Researcher: The target is a flavin reductase family protein from Burkholderiales, possibly just one domain of it, and the binder is a nanobody.

Target sequence: MMAPTTVLEYKHENASAQDVAQQIEQQIAQQVAQQIDPQLRTRFVEAMGLNATSVNVITTAGKSGRFGLTVSAFNSVSADPPTLLVCINRRSPACGAILRNEKFAVNILNRAQRHISDTFAGRPTCGEAFDFSCCEWADGITGIPVIKDAVASFECQVEAVHDIGSHTVFIGRAVAVEKSDQQPLMYSRRGYSHLSP

Starting nanobody: QVQLVESGGGLVQAGGSLRLSCAASRSVSNILLMGWYRQAPGKQRELVADITRGGSTYYADSVKGRFTIARDNAKNTAYLQMNSLKPEDTAVYYCNAVRGTGRFSQLWGQGTQVTVSS

Co-folded model of the target and the binder:
């Protein structure tokens, strides 16, 4: 929602509150644009690359077949009810597939599954990109394939969706969860890594 | 109740063309995916084509190269250009739209008949 209207708390006589809020919002956007670091995008990408994350494959299945995509943008939202988010580039066929199927799974890869990450990132070390034959699958209770021996897998129903910039944020309500004792594959500083014992 | 308006169906000879349109009838916001399904008598409804707000498209194998989907985001309108039509394309074509932001939901049109004569 538009928080700036209460912060600025000045009034123009006879202007509607909606008109004032829009004007203030436009003024703030103009000020931000005038002071944007020309290298802000580059610095943002570099700084975000320092954030150590798990490596995850998002999968979905339905009438158009199976789709999968490697992402790092995954996070818990709430345990009550069990809810998570993933962010997927709108240009990916997986984005349209999830919208169409209304469900998806998150597979947290283990440290022996780097080749699966590379396959679903479109840069396979062997075989073809996005090829589901790169690993073994189990059938999820929602009909979505989940990766055998993943650190964890979450099967989700889509609850809410937001388009932001180049990405679509999917809010998923978890309806099934599997886990293992495998160690996670990590990613940081443009490279794969793992947690030390 | 119906929030999607379809147009452009009809009767056409094999090899001919039709253009379907689907527009949101009110200020429906946050339409993330628009497309068409079709259903022939005695068959299950099948996805024909869809397009995301970002321009990513999907086509069923049976229509690739013959159908083209496009979208005008400002008008919340999608268009399906159907060329080289075959008798097996005969079906009722239903527009579908997927909305986001807040409650995730789908909208369906009432369907438009496409009949391809040999």
């Amino acid at each position: 929602m538009m928080a700036p209207t209460t912060v600025l708390e000045y009034k123009h006589e006879n202007a509607s509150a909606q008109d004032v809020a829009q004007q203030i919002e436009q003024q703030i956007a103009q000020q931000v644009a005038q002071q944007i670091d020309p290298q802000l995008r580059t610095r943002f990408v570099e700084a975000m690359g320092l954030n150590a994350t798990s490596v995850n494959v998002i999968t979905t299945a339905g009438k158009s077949g199976r789709f999968g995509l490697t992402v790092s943008a995954f996070n818990s939202v709430s345990a009550d009810p069990p809810t998570l988010l993933v962010c997927i580039n709108r240009r990916s066929p997986a984005c349209g597939a999830i919208l169409r199927n209304e469900k998806f799974a998150v597979n947290i890869l283990n440290r022996a599954q780097r080749h699966i990450s590379d396959t679903f990132a479109g840069r396979p070390t062997c075989g073809e990109a996005f090829d589901f034959s790169c690993c073994e699958w189990a059938d999820g209770i929602t009909g979505i394939p989940v990766i055998k021996d993943a650190v964890a897998s979450f099967e989700c129903q889509v609850e809410a969706v937001h388009d932001i910039g180049s990405h679509t944020v999917f809010i998923g309500r978890a309806v099934a969860v599997e886990k293992s004792d495998q160690q996670p594959l990590m990613y940081s500083r443009r490279g794969y890594s793992h947690l030390s014992p | 109740q119906v929030q999607l308006v379809e147009s452009g169906g009809g009767l056409v000879q094999a090899g001919g063309s039709l253009r379907l349109s689907c527009a949101a009838s009110r200020s429906v916001s946050n339409i993330l995916l628009m497309g068409w399904y079709r259903q022939a008598p005695g068959k299950q409804r099948e996805l024909v084509a869809d397009i995301t707000r970002g321009g990513s498209t999907y086509y069923a194998d049976s229509v690739k190269g013959r159908f083209t989907i496009a979208r005008d985001n400002a008008k919340n309108t999608a268009y399906l250009q159907m060329n080289s039509l075959k008798p097996e394309d005969t079906a009722v074509y239903y527009c579908n739209a997927v909305r986001g932001t807040g409650r995730f939901s789908q909208l369906w049109g009432q369907g438009t008949q496409v009949t391809v004569s040999s």

Where does the nanobody sit?

Modeller: On a target helix bearing L99 and R100, a strand from V158 to D163, and loops carrying S64, R90, R91 and E102. Numbering runs sequentially along each chain, with no antibody scheme. All structures and outcomes here are computed predictions, not measurements. Each variant is compared with the best design so far, the reference.

Researcher: What does R53S/S56D do in CDR2?

Modeller: R53 starts in a salt bridge with target D163, and S56 rests against target R91. The variant is more likely to bind, by the model, and becomes the reference. S53 hydrogen-bonds to target R90, D56 meets target P93, and CDR3 gains backbone hydrogen bonds to the target strand, though binder L33 loses contact with target R100. Less positive charge may suit this arginine-rich patch, but neither swap is isolated.

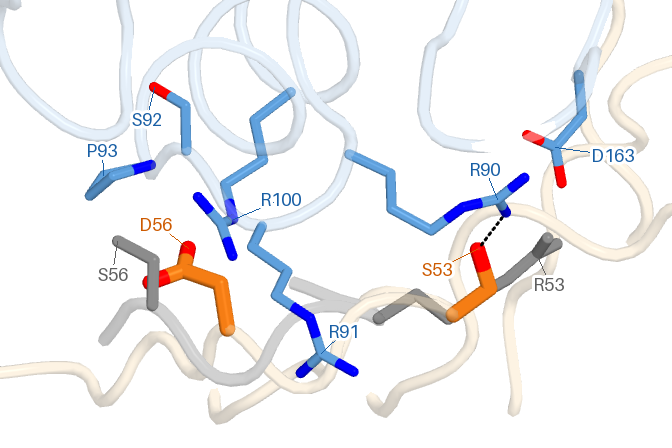
R53S/S56D near target R90, R91, P93 and D163, with old side chains gray, new ones orange and target residues blue. The close-ups each come from a single predicted structure, whose polar contacts are dashed; only those that persist from model to model count as bonds in the text.

Researcher: And T101S/F104I in CDR3?

Modeller: T101 grazes target V161 and H162. F104 lies against target E102, V158 and V161, with a backbone hydrogen bond to E159. The prediction is essentially unchanged, so the reference stays. I104 covers the same residues, suggesting another hydrophobic side chain can serve, although the bond to E159 goes, as does binder G100's to target D163.

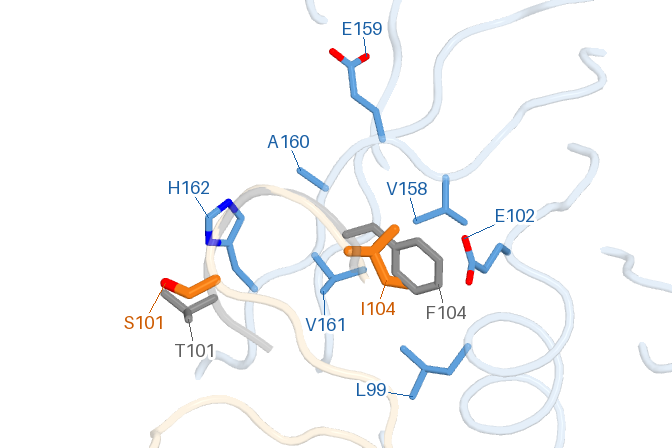
T101S/F104I beside target E102, V158, V161 and H162.

Researcher: What about D50E?

Modeller: Binder D50 sits against target R100 and forms a salt bridge with it. The swap brings a large predicted loss and is dropped. No reliable pose emerges. Glutamate keeps the charge but adds a methylene, so the pairing probably depends on exact reach.

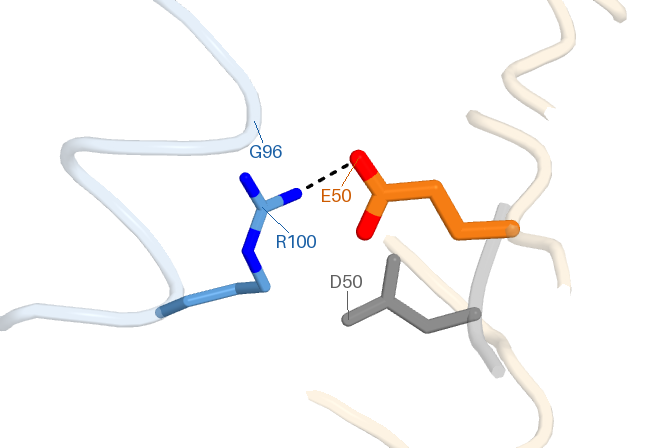
D50E with target G96 and R100.

Researcher: How does D56L/G100P fare?

Modeller: Binder D56 contacts target P93, and binder G100 bonds through its backbone to target D163. This variant is far less likely to bind, by the model, and cannot be placed with confidence. Proline restricts the backbone and lacks an amide hydrogen, while leucine puts a greasy group beside arginines. Either could be responsible.

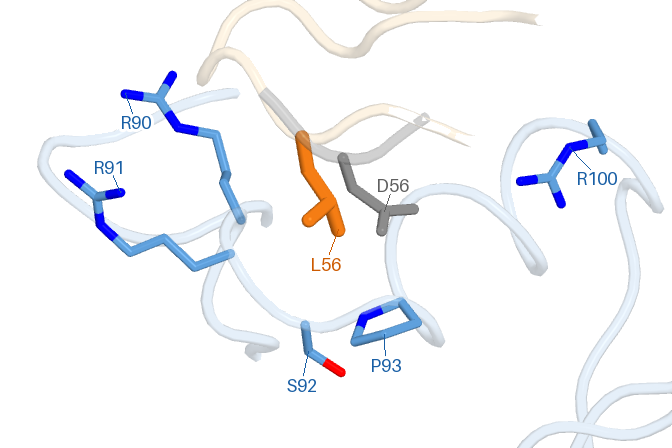
D56L near target R90, R91, P93 and R100.

Researcher: And Y58F/G100L?

Modeller: Binder Y58 leans on target S64 and R100, and G100 has that backbone bond to D163. The predicted loss is large, so the reference holds. Again there is no dependable pose. Both variants replacing G100 fare badly, hinting that the loop needs glycine's small size or flexibility, but the missing tyrosine hydroxyl could also matter here.

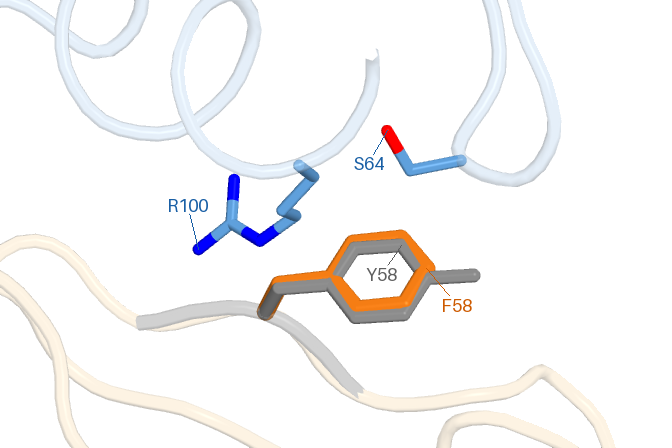
Y58F laid onto the earlier pose, beside target S64 and R100.

Researcher: What happens with Q106R?

Modeller: Q106, in CDR3, hydrogen-bonds to target E102. The swap is a predicted gain and is carried forward. R106 forms a salt bridge with E102 and also hydrogen-bonds to the backbone of target L99 and R100. Its long, positive side chain probably suits a spot where a carboxylate lies beside the carbonyls at a helix end.

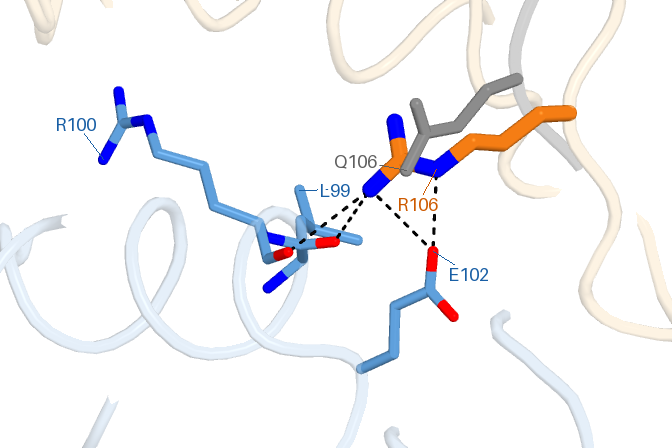
Q106R with target L99, R100 and E102.

Researcher: What does G54A/T101G do?

Modeller: Binder G54 only brushes target R90 and R91, while T101 makes a backbone hydrogen bond to target V161. By the model, the variant is more likely to bind, and it becomes the reference. A54 nestles against R90, and G101 keeps the V161 bond. Binder L33 regains target R100, R106 settles against target E102, and binder R45 bonds to target K63. Meanwhile, target R100 loses its packing with D50 and a salt bridge with D56, and binder G100 loses its D163 bond. The added methyl or a freer CDR3 may improve the fit, but I cannot separate them.

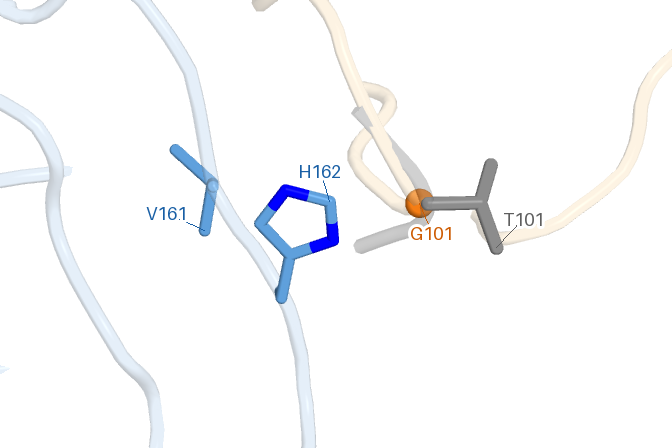
T101G beside target V161 and H162.

Researcher: And D50W?

Modeller: D50 still holds its salt bridge to target R100. With tryptophan, the nanobody is far less likely to bind, by the model, and the swap is discarded. No trustworthy pose remains. Tryptophan removes the charge and adds bulk. Taken with D50E, this suggests the space fits a short acidic side chain.

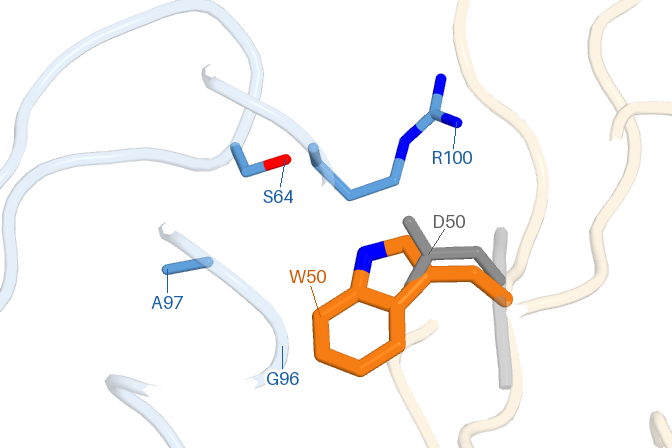
D50W among target S64, G96, A97 and R100.

Researcher: What about L33V/R103S?

Modeller: L33, in CDR1, presses on target L99 and R100, whereas binder R103 hardly reaches target E159 and A160. The result is a large predicted loss, leaving the reference in place. V33 keeps L99 but loses R100, and S103 remains peripheral. Binder D50 and D56 regain contacts with R100, while the R45 bond and R106's packing disappear. I suspect valine is too short to cover the helix, though this pair alone cannot show it.

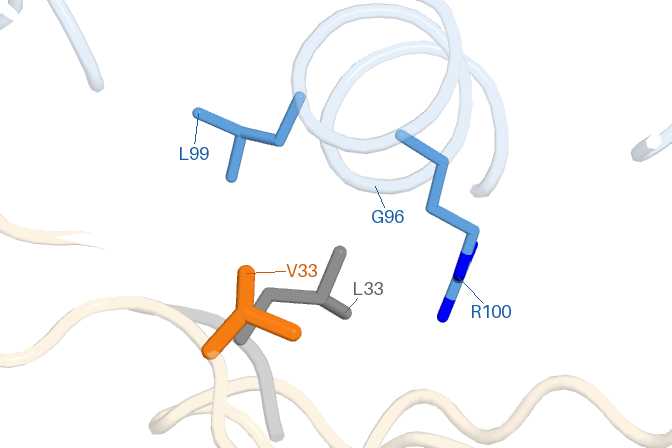
L33V with target G96, L99 and R100.

Researcher: How does D56N/F104M compare?

Modeller: Binder D56 now only skims target R91 and P93, and F104 lies against target E102, V158 and V161. The pair yields a predicted gain and becomes the reference. N56 rests on R91 and hydrogen-bonds to its backbone, and binder S53 regains its bond to target R90. M104 keeps phenylalanine's contacts, including the backbone bond to E159. Asparagine can donate a hydrogen bond where aspartate cannot, and flexible methionine may fit the valines well. Either or both could explain the gain.

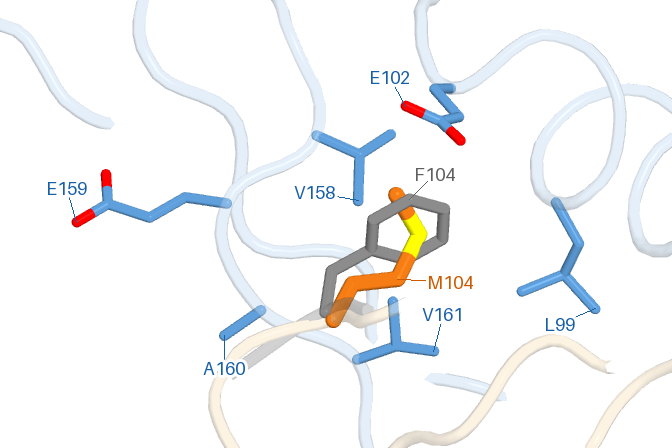
F104M against target E102, V158, E159 and V161.

Researcher: And L32Y in CDR1?

Modeller: L32 touches target L99, V161 and D163. The model sees no real change, so leucine stays. Y32 keeps those contacts, adds target H162 and hydrogen-bonds to the D163 backbone. The added contacts do not explain the flat result.

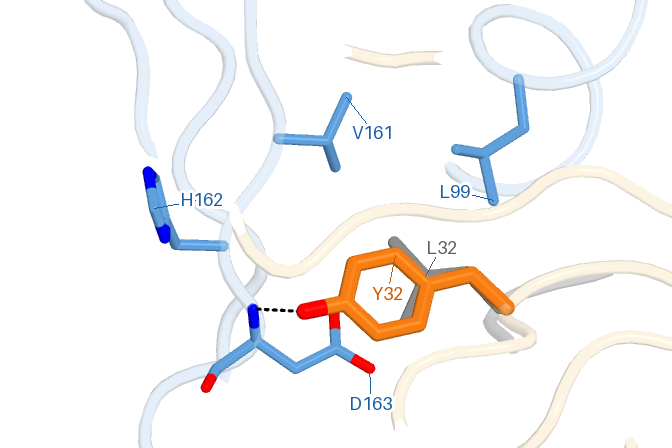
L32Y with target L99, V161, H162 and D163.

Researcher: What does R103P do?

Modeller: Binder R103 has only glancing contact with target E159 and A160. There is neither a predicted gain nor a loss, and the reference stands. P103 is just as marginal, so this side chain probably contributes little.

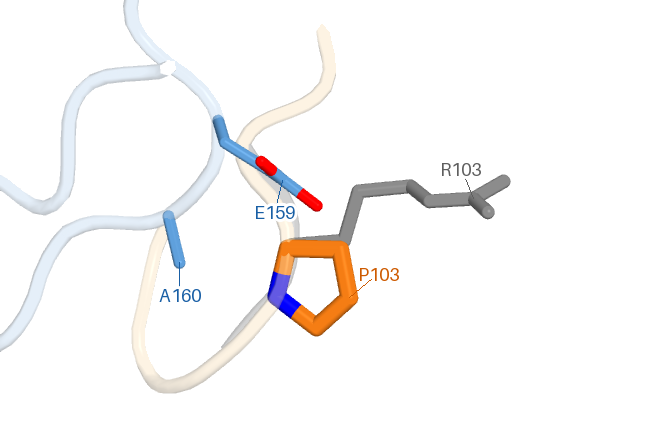
R103P near target E159 and A160.

Researcher: What about L32Y/R99K?

Modeller: L32 lies on target L99, V161 and D163, and binder R99 has no consistent target contact. The variant is about as likely to bind, by the model, and is not kept. Y32 repeats its added contacts, while K99 keeps the charge and likewise finds no lasting partner.

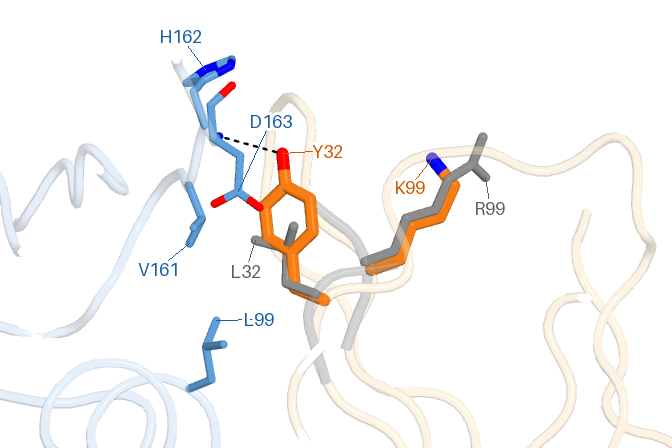
L32Y/R99K, with target L99, V161, H162 and D163.

Researcher: And L32Y/R103P together?

Modeller: The starting points are the same, with L32 against the target's helix and strand and R103 at the fringe. The prediction stays level, so the reference remains. Y32 again reaches target H162, and P103 grazes only target E159. Binder S53 and G102 lose their bonds to target R90 and V161. These individually neutral swaps show no sign of helping each other.

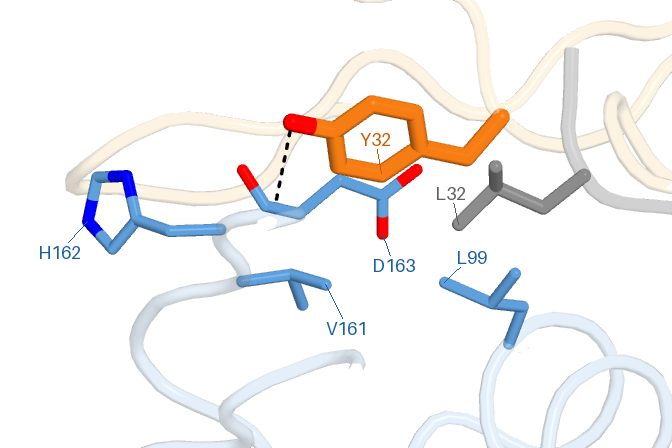
L32Y beside target L99, V161, H162 and D163.

Researcher: What happens with S29P?

Modeller: S29, in CDR1, has no stable contact with the target. Predicted binding is about the same, and the swap is left out. P29 makes no lasting contact either, and the loop apparently tolerates its rigidity.

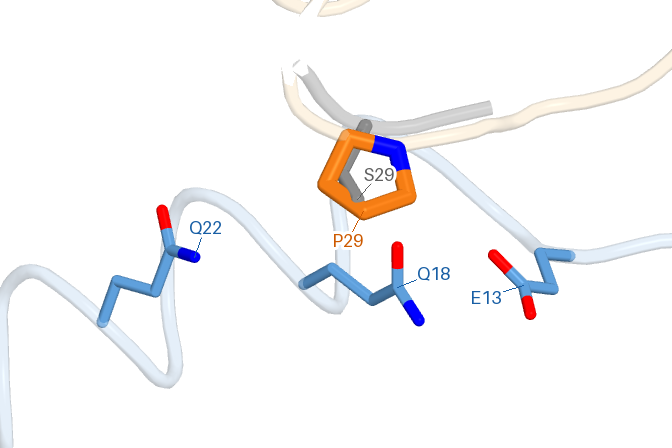
S29P with the old binder laid onto the new pose, showing target E13, Q18 and Q22.

Researcher: And R103S by itself?

Modeller: Binder R103 just brushes target E159 and A160. The model finds no meaningful difference, so the reference is unchanged. S103 brushes the same residues. This points to L33V as the likely cause of the earlier L33V/R103S loss, although the reference has changed since then.

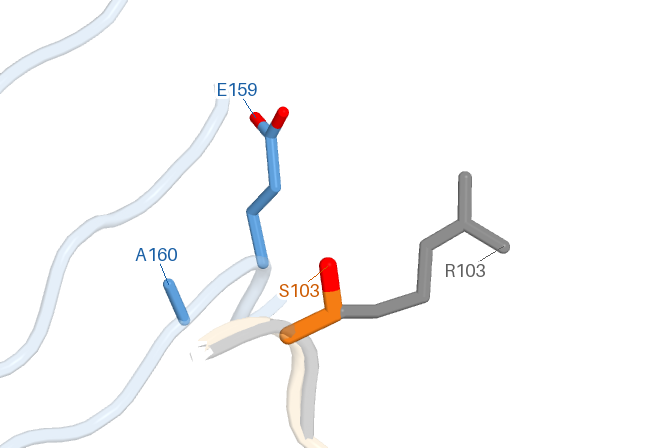
R103S with the old binder laid onto the new pose, near target E159 and A160.

Researcher: Which design comes out best overall?

Modeller: The one carrying R53S/G54A/S56N/T101G/F104M/Q106R relative to the start. It is far more likely to bind, by the model, and its predicted interface is confident.

Final nanobody: QVQLVESGGGLVQAGGSLRLSCAASRSVSNILLMGWYRQAPGKQRELVADITSAGNTYYADSVKGRFTIARDNAKNTAYLQMNSLKPEDTAVYYCNAVRGGGRMSRLWGQGTQVTVSS

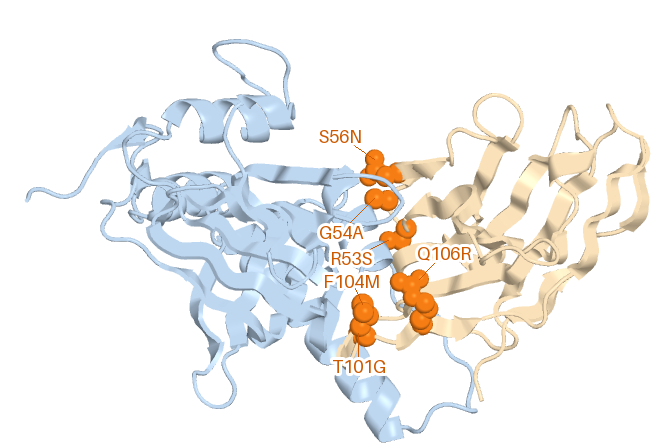
The final complex, with the target pale blue, the binder pale orange and side chains that differ from the start as orange spheres.

Researcher: So what does this target want from a binder?

Modeller: The predictions favor a short acid, binder D50, paired with target R100, with L33, L47 and Y58 packed around that arginine. They favor arginine at binder 106 for target E102 and the nearby helix backbone. Along the target strand, they favor backbone hydrogen bonds from a glycine-rich CDR3, plus a hydrophobic residue such as M104 over V158 and V161. Near target R90 and R91, the preferred combination is compact and uncharged: S53, A54 and N56.

Binder position 32 accepts leucine or tyrosine, and 29, 99 and 103 tolerate the swaps tried. The predictions argue against anything longer or bulkier at binder 50 and, less certainly because those swaps come paired with others, against shortening L33 or replacing G100.